The starting design was a 93-residue minibinder that rested its first two helices against a bacterial target, the UPF0225 protein E1261_15565.

Target sequence: MLSARCPCGLPATYADCCGALHDGRRTASTAEQLMRSRYSAFVVGDTAYLLRTWHSTTRPPLLELSPNIRWTGLEILATTDGTAFHTEGTVSFRATYRGGSQQENSHFTREHGEWTYVAPAS

Starting binder sequence: MSLEEFSRSLLERLRYYQRNAPLGFKMMWAISIALRDAYKAKSLEEAREALRKLIRFFEKHIEEAPDPEIAREILEDLKEFLETGKISPFKLQ

Both helices followed a long target loop running from Trp54 to Trp71. The second also set Phe25 and Trp29 against largely hydrophobic surfaces, while the end of the third helix and the loop after it reached target Tyr97 and Gln102. All structures and outcomes here were computed, and nothing was measured in a laboratory. Each step mutated the incumbent, meaning the best design so far.

The first step, Asn20Tyr, appeared to disfavor binding in the prediction. Asn20, in the binder's first helix, had only grazed target Ser66 and Asn68. With tyrosine there, the binder could not be placed reliably. The large ring may have been awkward beside the target loop, although such faint contacts explain little.

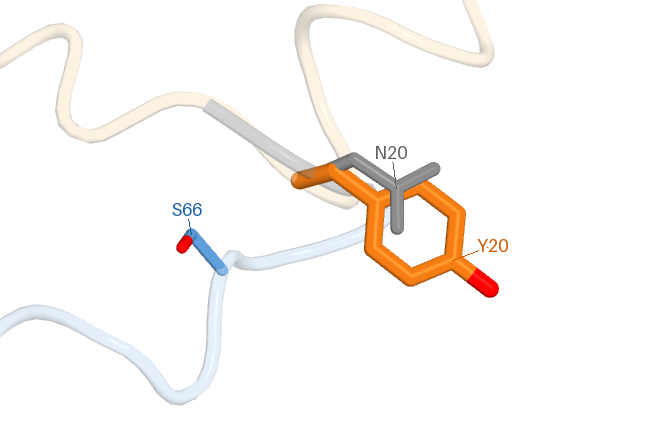
Asn20Tyr near target Ser66, with the old side chain in gray, the new one in orange and the target in blue. In every panel, a dashed line is a polar contact in that particular model; the discussion ignores those that don't recur across predictions.

For Gly24Ala + Arg36Asp, the predicted consequence was a large loss of binding. Binder Gly24 lay in a loop, scarcely reaching target Ile69 and Gln102. Arg36, on the second helix, hydrogen-bonded to the backbone of target Thr57 and lay along Thr57, Thr58 and Arg59. The variant had no dependable docking. Aspartate lacks arginine's reach and hydrogen-bond donors, but this pairing could not separate the two mutations.

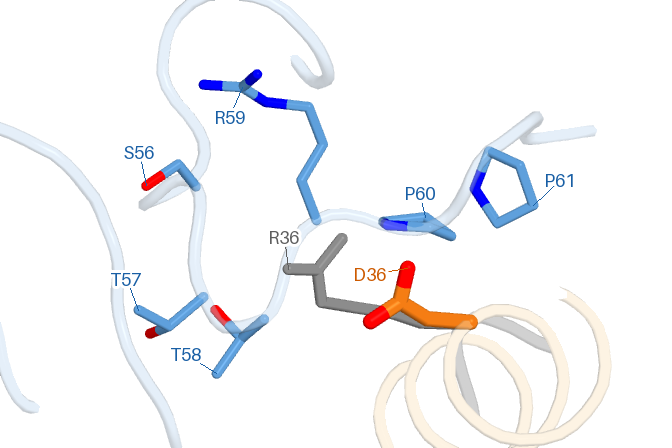
Arg36Asp, overlaid on the earlier design's pose, beside target Ser56 through Pro61.

The binder bearing Arg19His fell far short of the incumbent in predicted binding. Arg19, in the first helix, had formed a salt bridge with target Glu64. Histidine is shorter and mostly uncharged, so it probably could not sustain that pairing, and no convincing complex emerged.

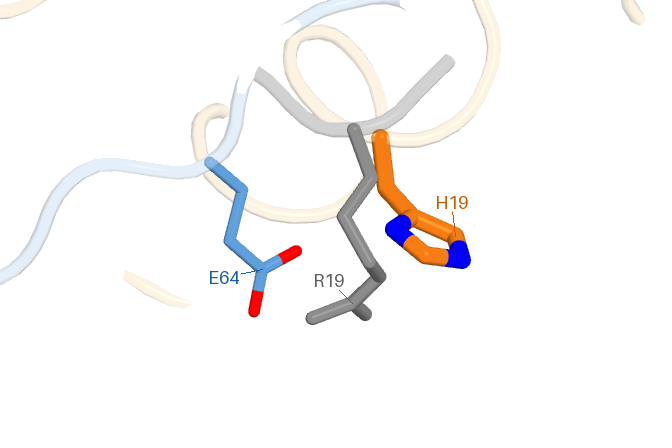
Arg19His beside target Glu64.

Glu64Arg was predicted to make a much poorer binder. The binder's own Glu64, in its third helix, had used its backbone to hydrogen-bond with target Gln102. Arginine offers the same backbone, so that contact does not explain why the variant's placement became uncertain. Reversing the charge may have disturbed the binder itself.

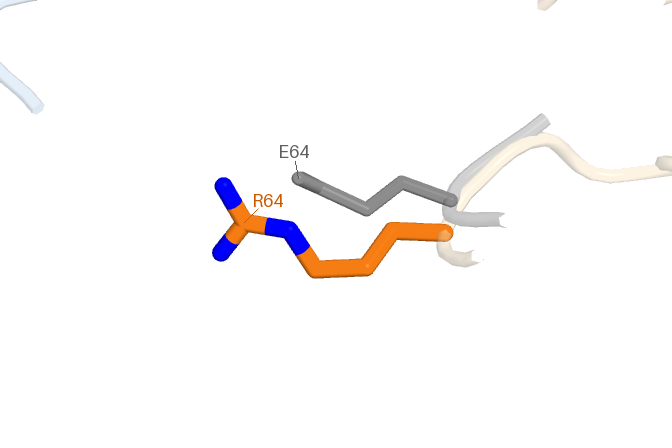
Glu64Arg in the binder, with no target residue near enough to draw.

Modelled binding was severely impaired in the Phe25Tyr + Ile33Val variant. On the second helix, Phe25 had nestled among target Phe42, Trp71, Phe93 and Ala95, and Ile33 had leaned on target Thr58. The new contacts could not be read with confidence. Burying a hydroxyl in a hydrophobic pocket is often costly, which makes tyrosine a plausible cause, though the shorter valine may have contributed.

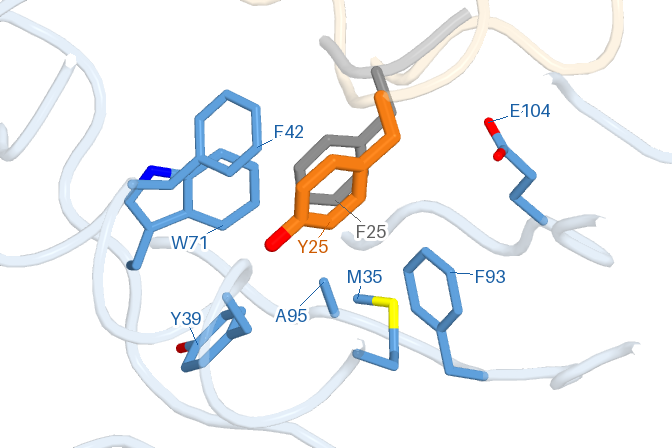
Phe25Tyr among target residues including Phe42, Trp71, Phe93 and Ala95.

Against the incumbent, Ala21Met lost heavily on predicted affinity. Ala21 sat in the loop after the binder's first helix, just brushing target Ser66, and the variant found no well-defined position on the target. That light contact offers no explanation, but the short turn may have had little room for methionine.

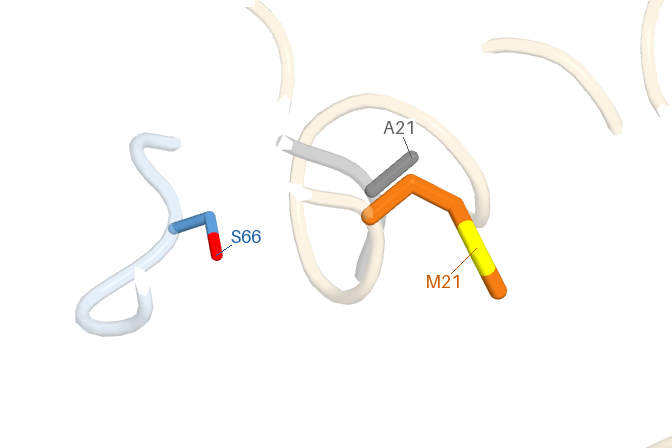
Ala21Met near target Ser66.

Taken on its own, Arg36His appeared strongly unfavorable for computed binding. The arginine's hold on the target loop around Thr57 gave way to an uncertain docking. Histidine can donate a hydrogen bond, but it probably could not span the distance from the second helix to the target backbone.

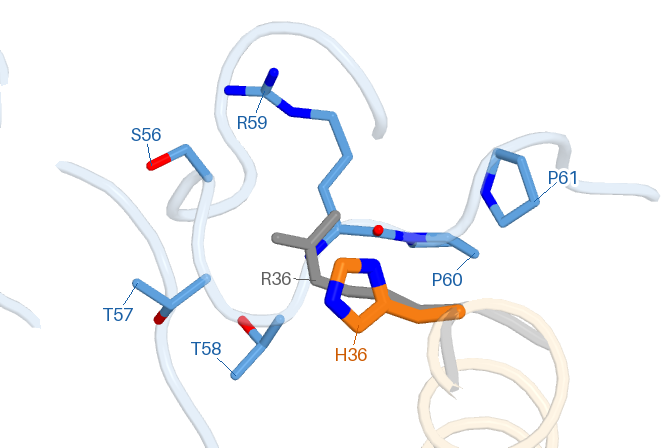
Arg36His, superimposed on the earlier design's pose, with target Ser56 through Pro61.

The expected effect of Arg19Val on complex formation was a large loss. Valine could not replace the salt bridge to target Glu64, and its branched side chain suits helices poorly. As with histidine, no reliable arrangement was found, suggesting that this binder position needed length and positive charge.

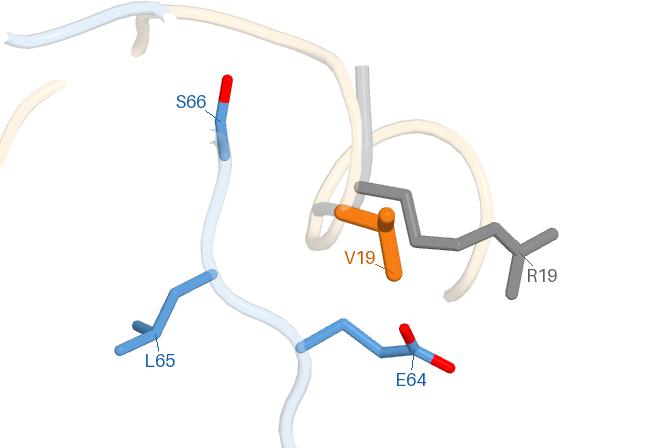
Arg19Val, laid onto the earlier design's pose, with target Glu64, Leu65 and Ser66.

The binder carrying Ala65Ser was predicted to perform like the incumbent. Ala65, just past the third helix, had only skimmed target Gln102, and serine made no consistent contact. A small polar group seemed to matter little at this edge, and the starting design remained the incumbent.

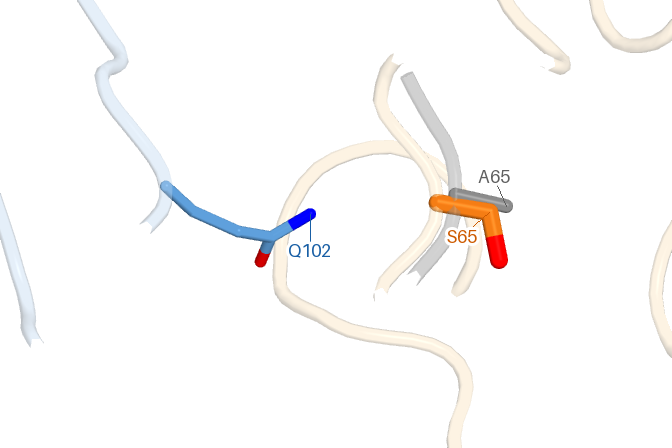
Ala65Ser near target Gln102.

Gln18Met gave what was predicted to be a better binder, and it was carried forward. In the first helix, Gln18 had rested on target Glu64 and hydrogen-bonded to its backbone. Methionine gave up that bond but lay across target Leu62, Leu63 and Glu64, keeping the backbone-to-backbone bond with target Ser66. Binder Leu11 and Leu35 also gained contact with target Leu62, and binder Arg15 settled against target Glu64, while binder Met28 eased away from target Leu63. Covering the loop's leucines was apparently worth more than the lost hydrogen bond.

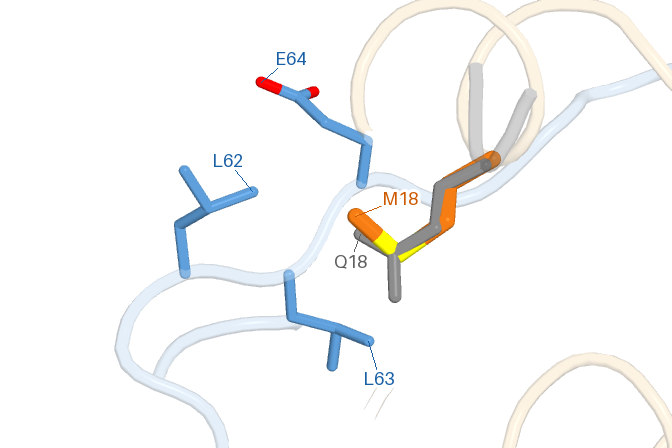
Gln18Met with target Leu62, Leu63 and Glu64.

Computed binding was essentially unchanged by Asn20His, which was not kept. In the new incumbent, binder Asn20 made a backbone hydrogen bond to target Asn68, and histidine preserved it. Such a bond can survive a change of side chain, though the earlier tyrosine result cautions against assuming that any ring would fit.

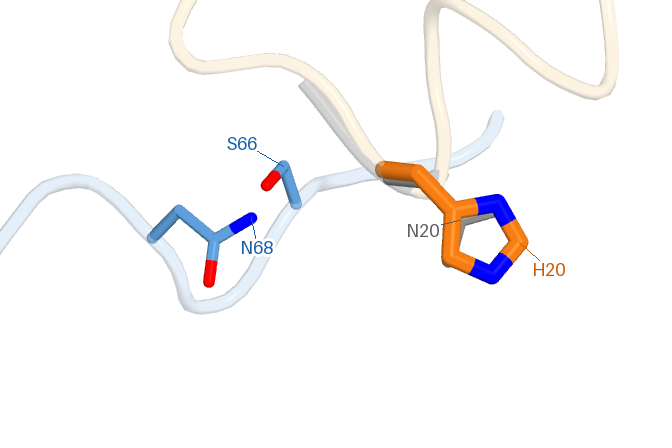
Asn20His beside target Ser66 and Asn68.

Ser32Glu lost to the incumbent by a wide margin on predicted affinity. Ser32 had fitted against target Trp54 and Pro60 from the second helix, whereas the variant could not be docked with any certainty. Glutamate probably brought too much bulk and charge to a close, nonpolar contact.

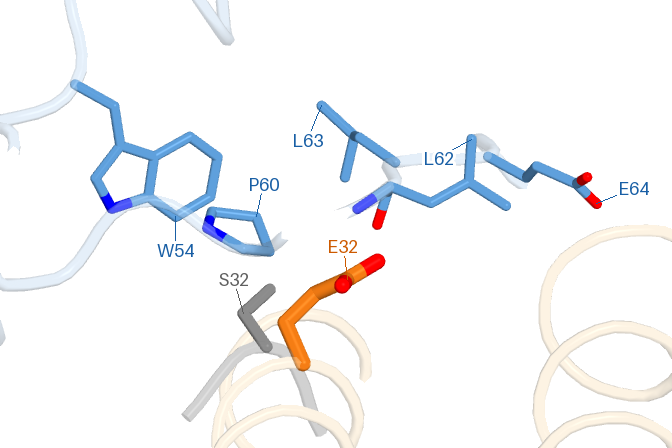
Ser32Glu with target residues including Trp54, Pro60 and Leu63.

By itself, Met28Leu appeared to favor binding in the prediction, and it joined Met18 in the incumbent. Met28, on the second helix, had been only loosely in touch with target Leu63, Glu64 and Leu65. Leucine sat against target Phe42 and Leu63. Its branched, less flexible side chain seemed to fill this hydrophobic space better.

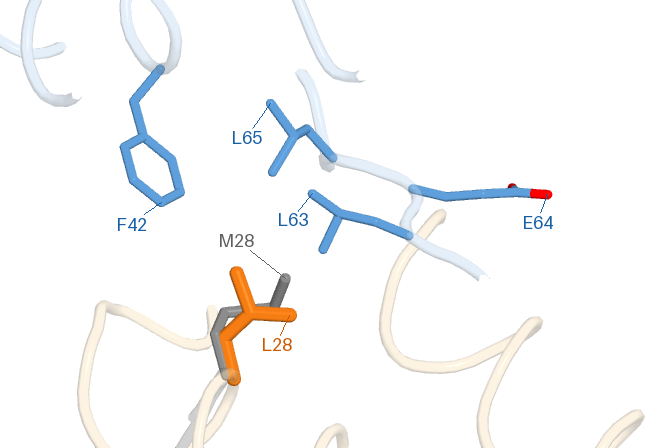
Met28Leu with target Phe42, Leu63, Glu64 and Leu65.

Arg19Glu + Arg36Ser brought a large predicted loss in complex formation. Binder Arg19 had paired with target Glu64, and binder Arg36 by now hydrogen-bonded to the backbone of target Ser56, Thr57 and Arg59. No trustworthy pose remained. Glutamate would face a like charge and serine would lack reach, so either mutation, or both, could have been responsible.

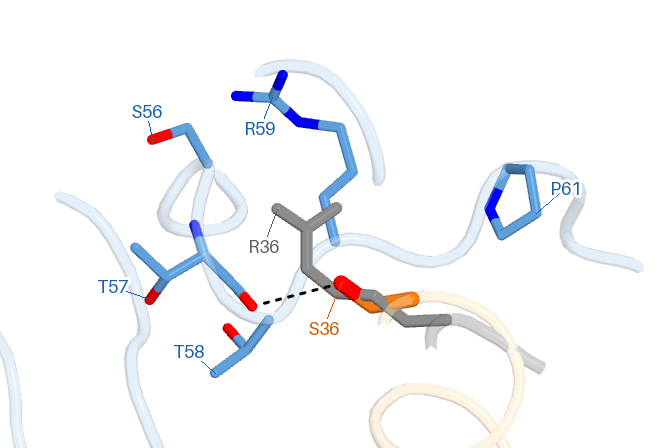
Arg36Ser beside target Ser56 through Arg59 and Pro61.

The binder bearing Arg36Phe underperformed the incumbent in modelled binding. The ring still touched target Thr57 but could not make arginine's hydrogen bonds to the loop backbone. Binder Leu35 also lost target Leu62, although binder Arg19 gained packing against target Glu64. Bulk seemed to be only a partial substitute for arginine's polar tip.

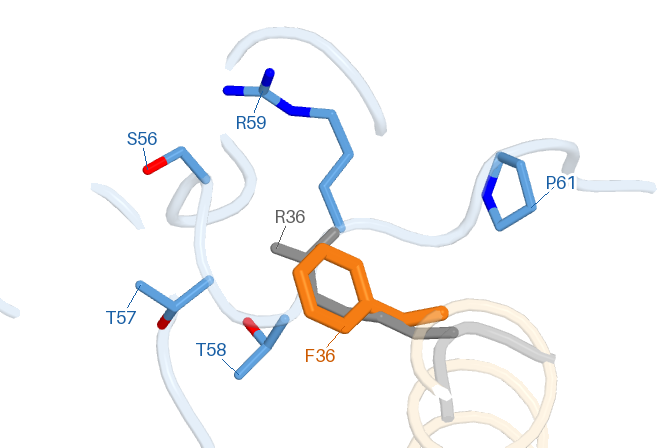
Arg36Phe with target Ser56 through Arg59 and Pro61.

Gly24Leu was expected to bind more poorly than the incumbent. Where glycine had hardly met the target, leucine pressed on target Gln102. Binder Lys26 gained a backbone hydrogen bond to target Glu104, and binder Arg19 added packing on target Glu64. However, binder Leu28 and Leu35 lost target Leu63 and Leu62, respectively, and binder Glu64 lost its bond to target Gln102. Added bulk in this loop may have shifted the binder off more useful contacts.

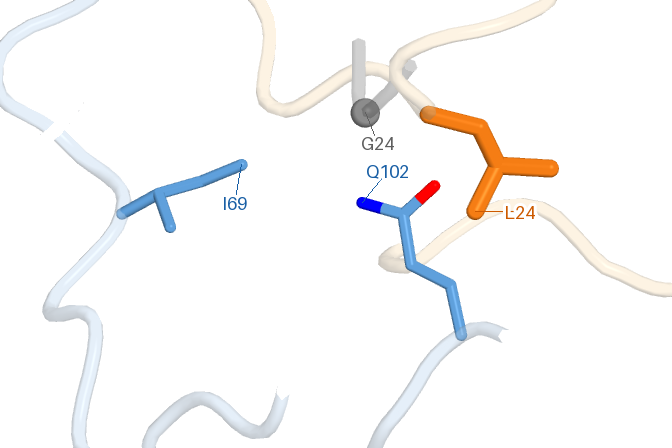
Gly24Leu near target Ile69 and Gln102.

Predicted binding stayed about the same with Tyr39Val, and the tyrosine was retained. From the binder's second helix, both side chains rested on target Pro61. A modest nonpolar surface apparently sufficed there.

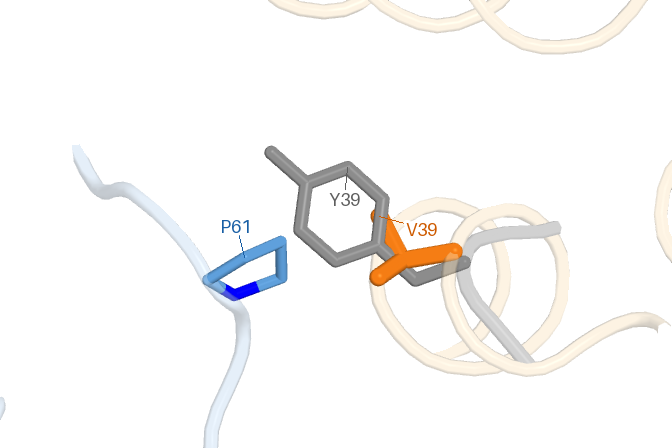
Tyr39Val beside target Pro61.

Against the incumbent, Ile33Gln + Pro66Val won on predicted affinity, and both mutations were kept. On the second helix, Gln33 replaced isoleucine's packing against target Thr58 with a hydrogen bond to that residue's backbone. In the loop after the third helix, Val66 kept proline's contacts with target Tyr97 and Gln102 and added Ile69. Binder Trp29 also gained contact with target Trp54 and Thr58. Either mutation could have helped, but neither was tested alone.

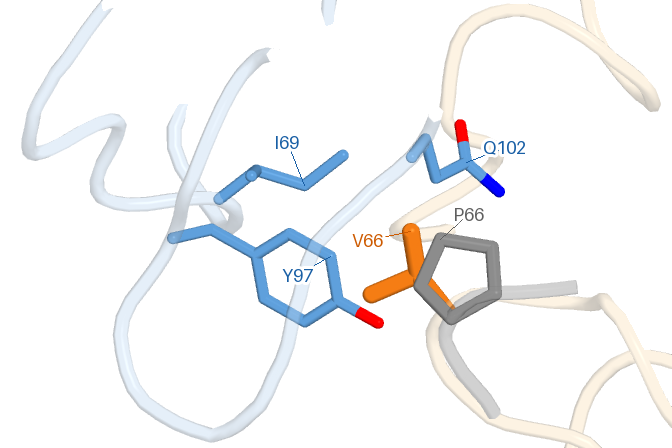
Pro66Val with target Ile69, Tyr97 and Gln102.

The best design overall thus carried Gln18Met + Met28Leu + Ile33Gln + Pro66Val. It was predicted to bind far better than the starting design, with a confidently modelled interface.

Final binder sequence: MSLEEFSRSLLERLRYYMRNAPLGFKMLWAISQALRDAYKAKSLEEAREALRKLIRFFEKHIEEAVDPEIAREILEDLKEFLETGKISPFKLQ

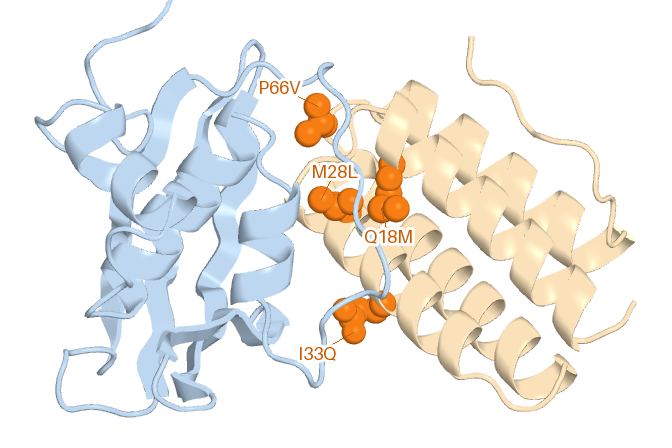
The whole final complex, with the target in pale blue, the binder in pale orange and the side chains that differ from the start as orange spheres.

For this target, the predictions favored a hydrophobic center flanked by long polar side chains. Binder Phe25 occupied the aromatic pocket, and Trp29 lay between the target's long loop and its Tyr117, Ala119 and Pro120, although that tryptophan was never varied. Methionine at binder position 18 and leucine at 28 improved coverage of target Leu62, Leu63 and Phe42. On the flanks, arginine was preferred at binder position 19, to pair with target Glu64, and at 36, to reach the loop backbone. Gln33 and Val66 were favored as a pair.

The predictions argued against replacing either arginine, putting bulky residues at binder positions 21 and 24, or introducing tyrosine at 20, glutamate at 32 or arginine at 64. Tyrosine at 25 was suspect, though never isolated. Histidine at 20, valine at 39 and serine at 65 were tolerated without predicted benefit.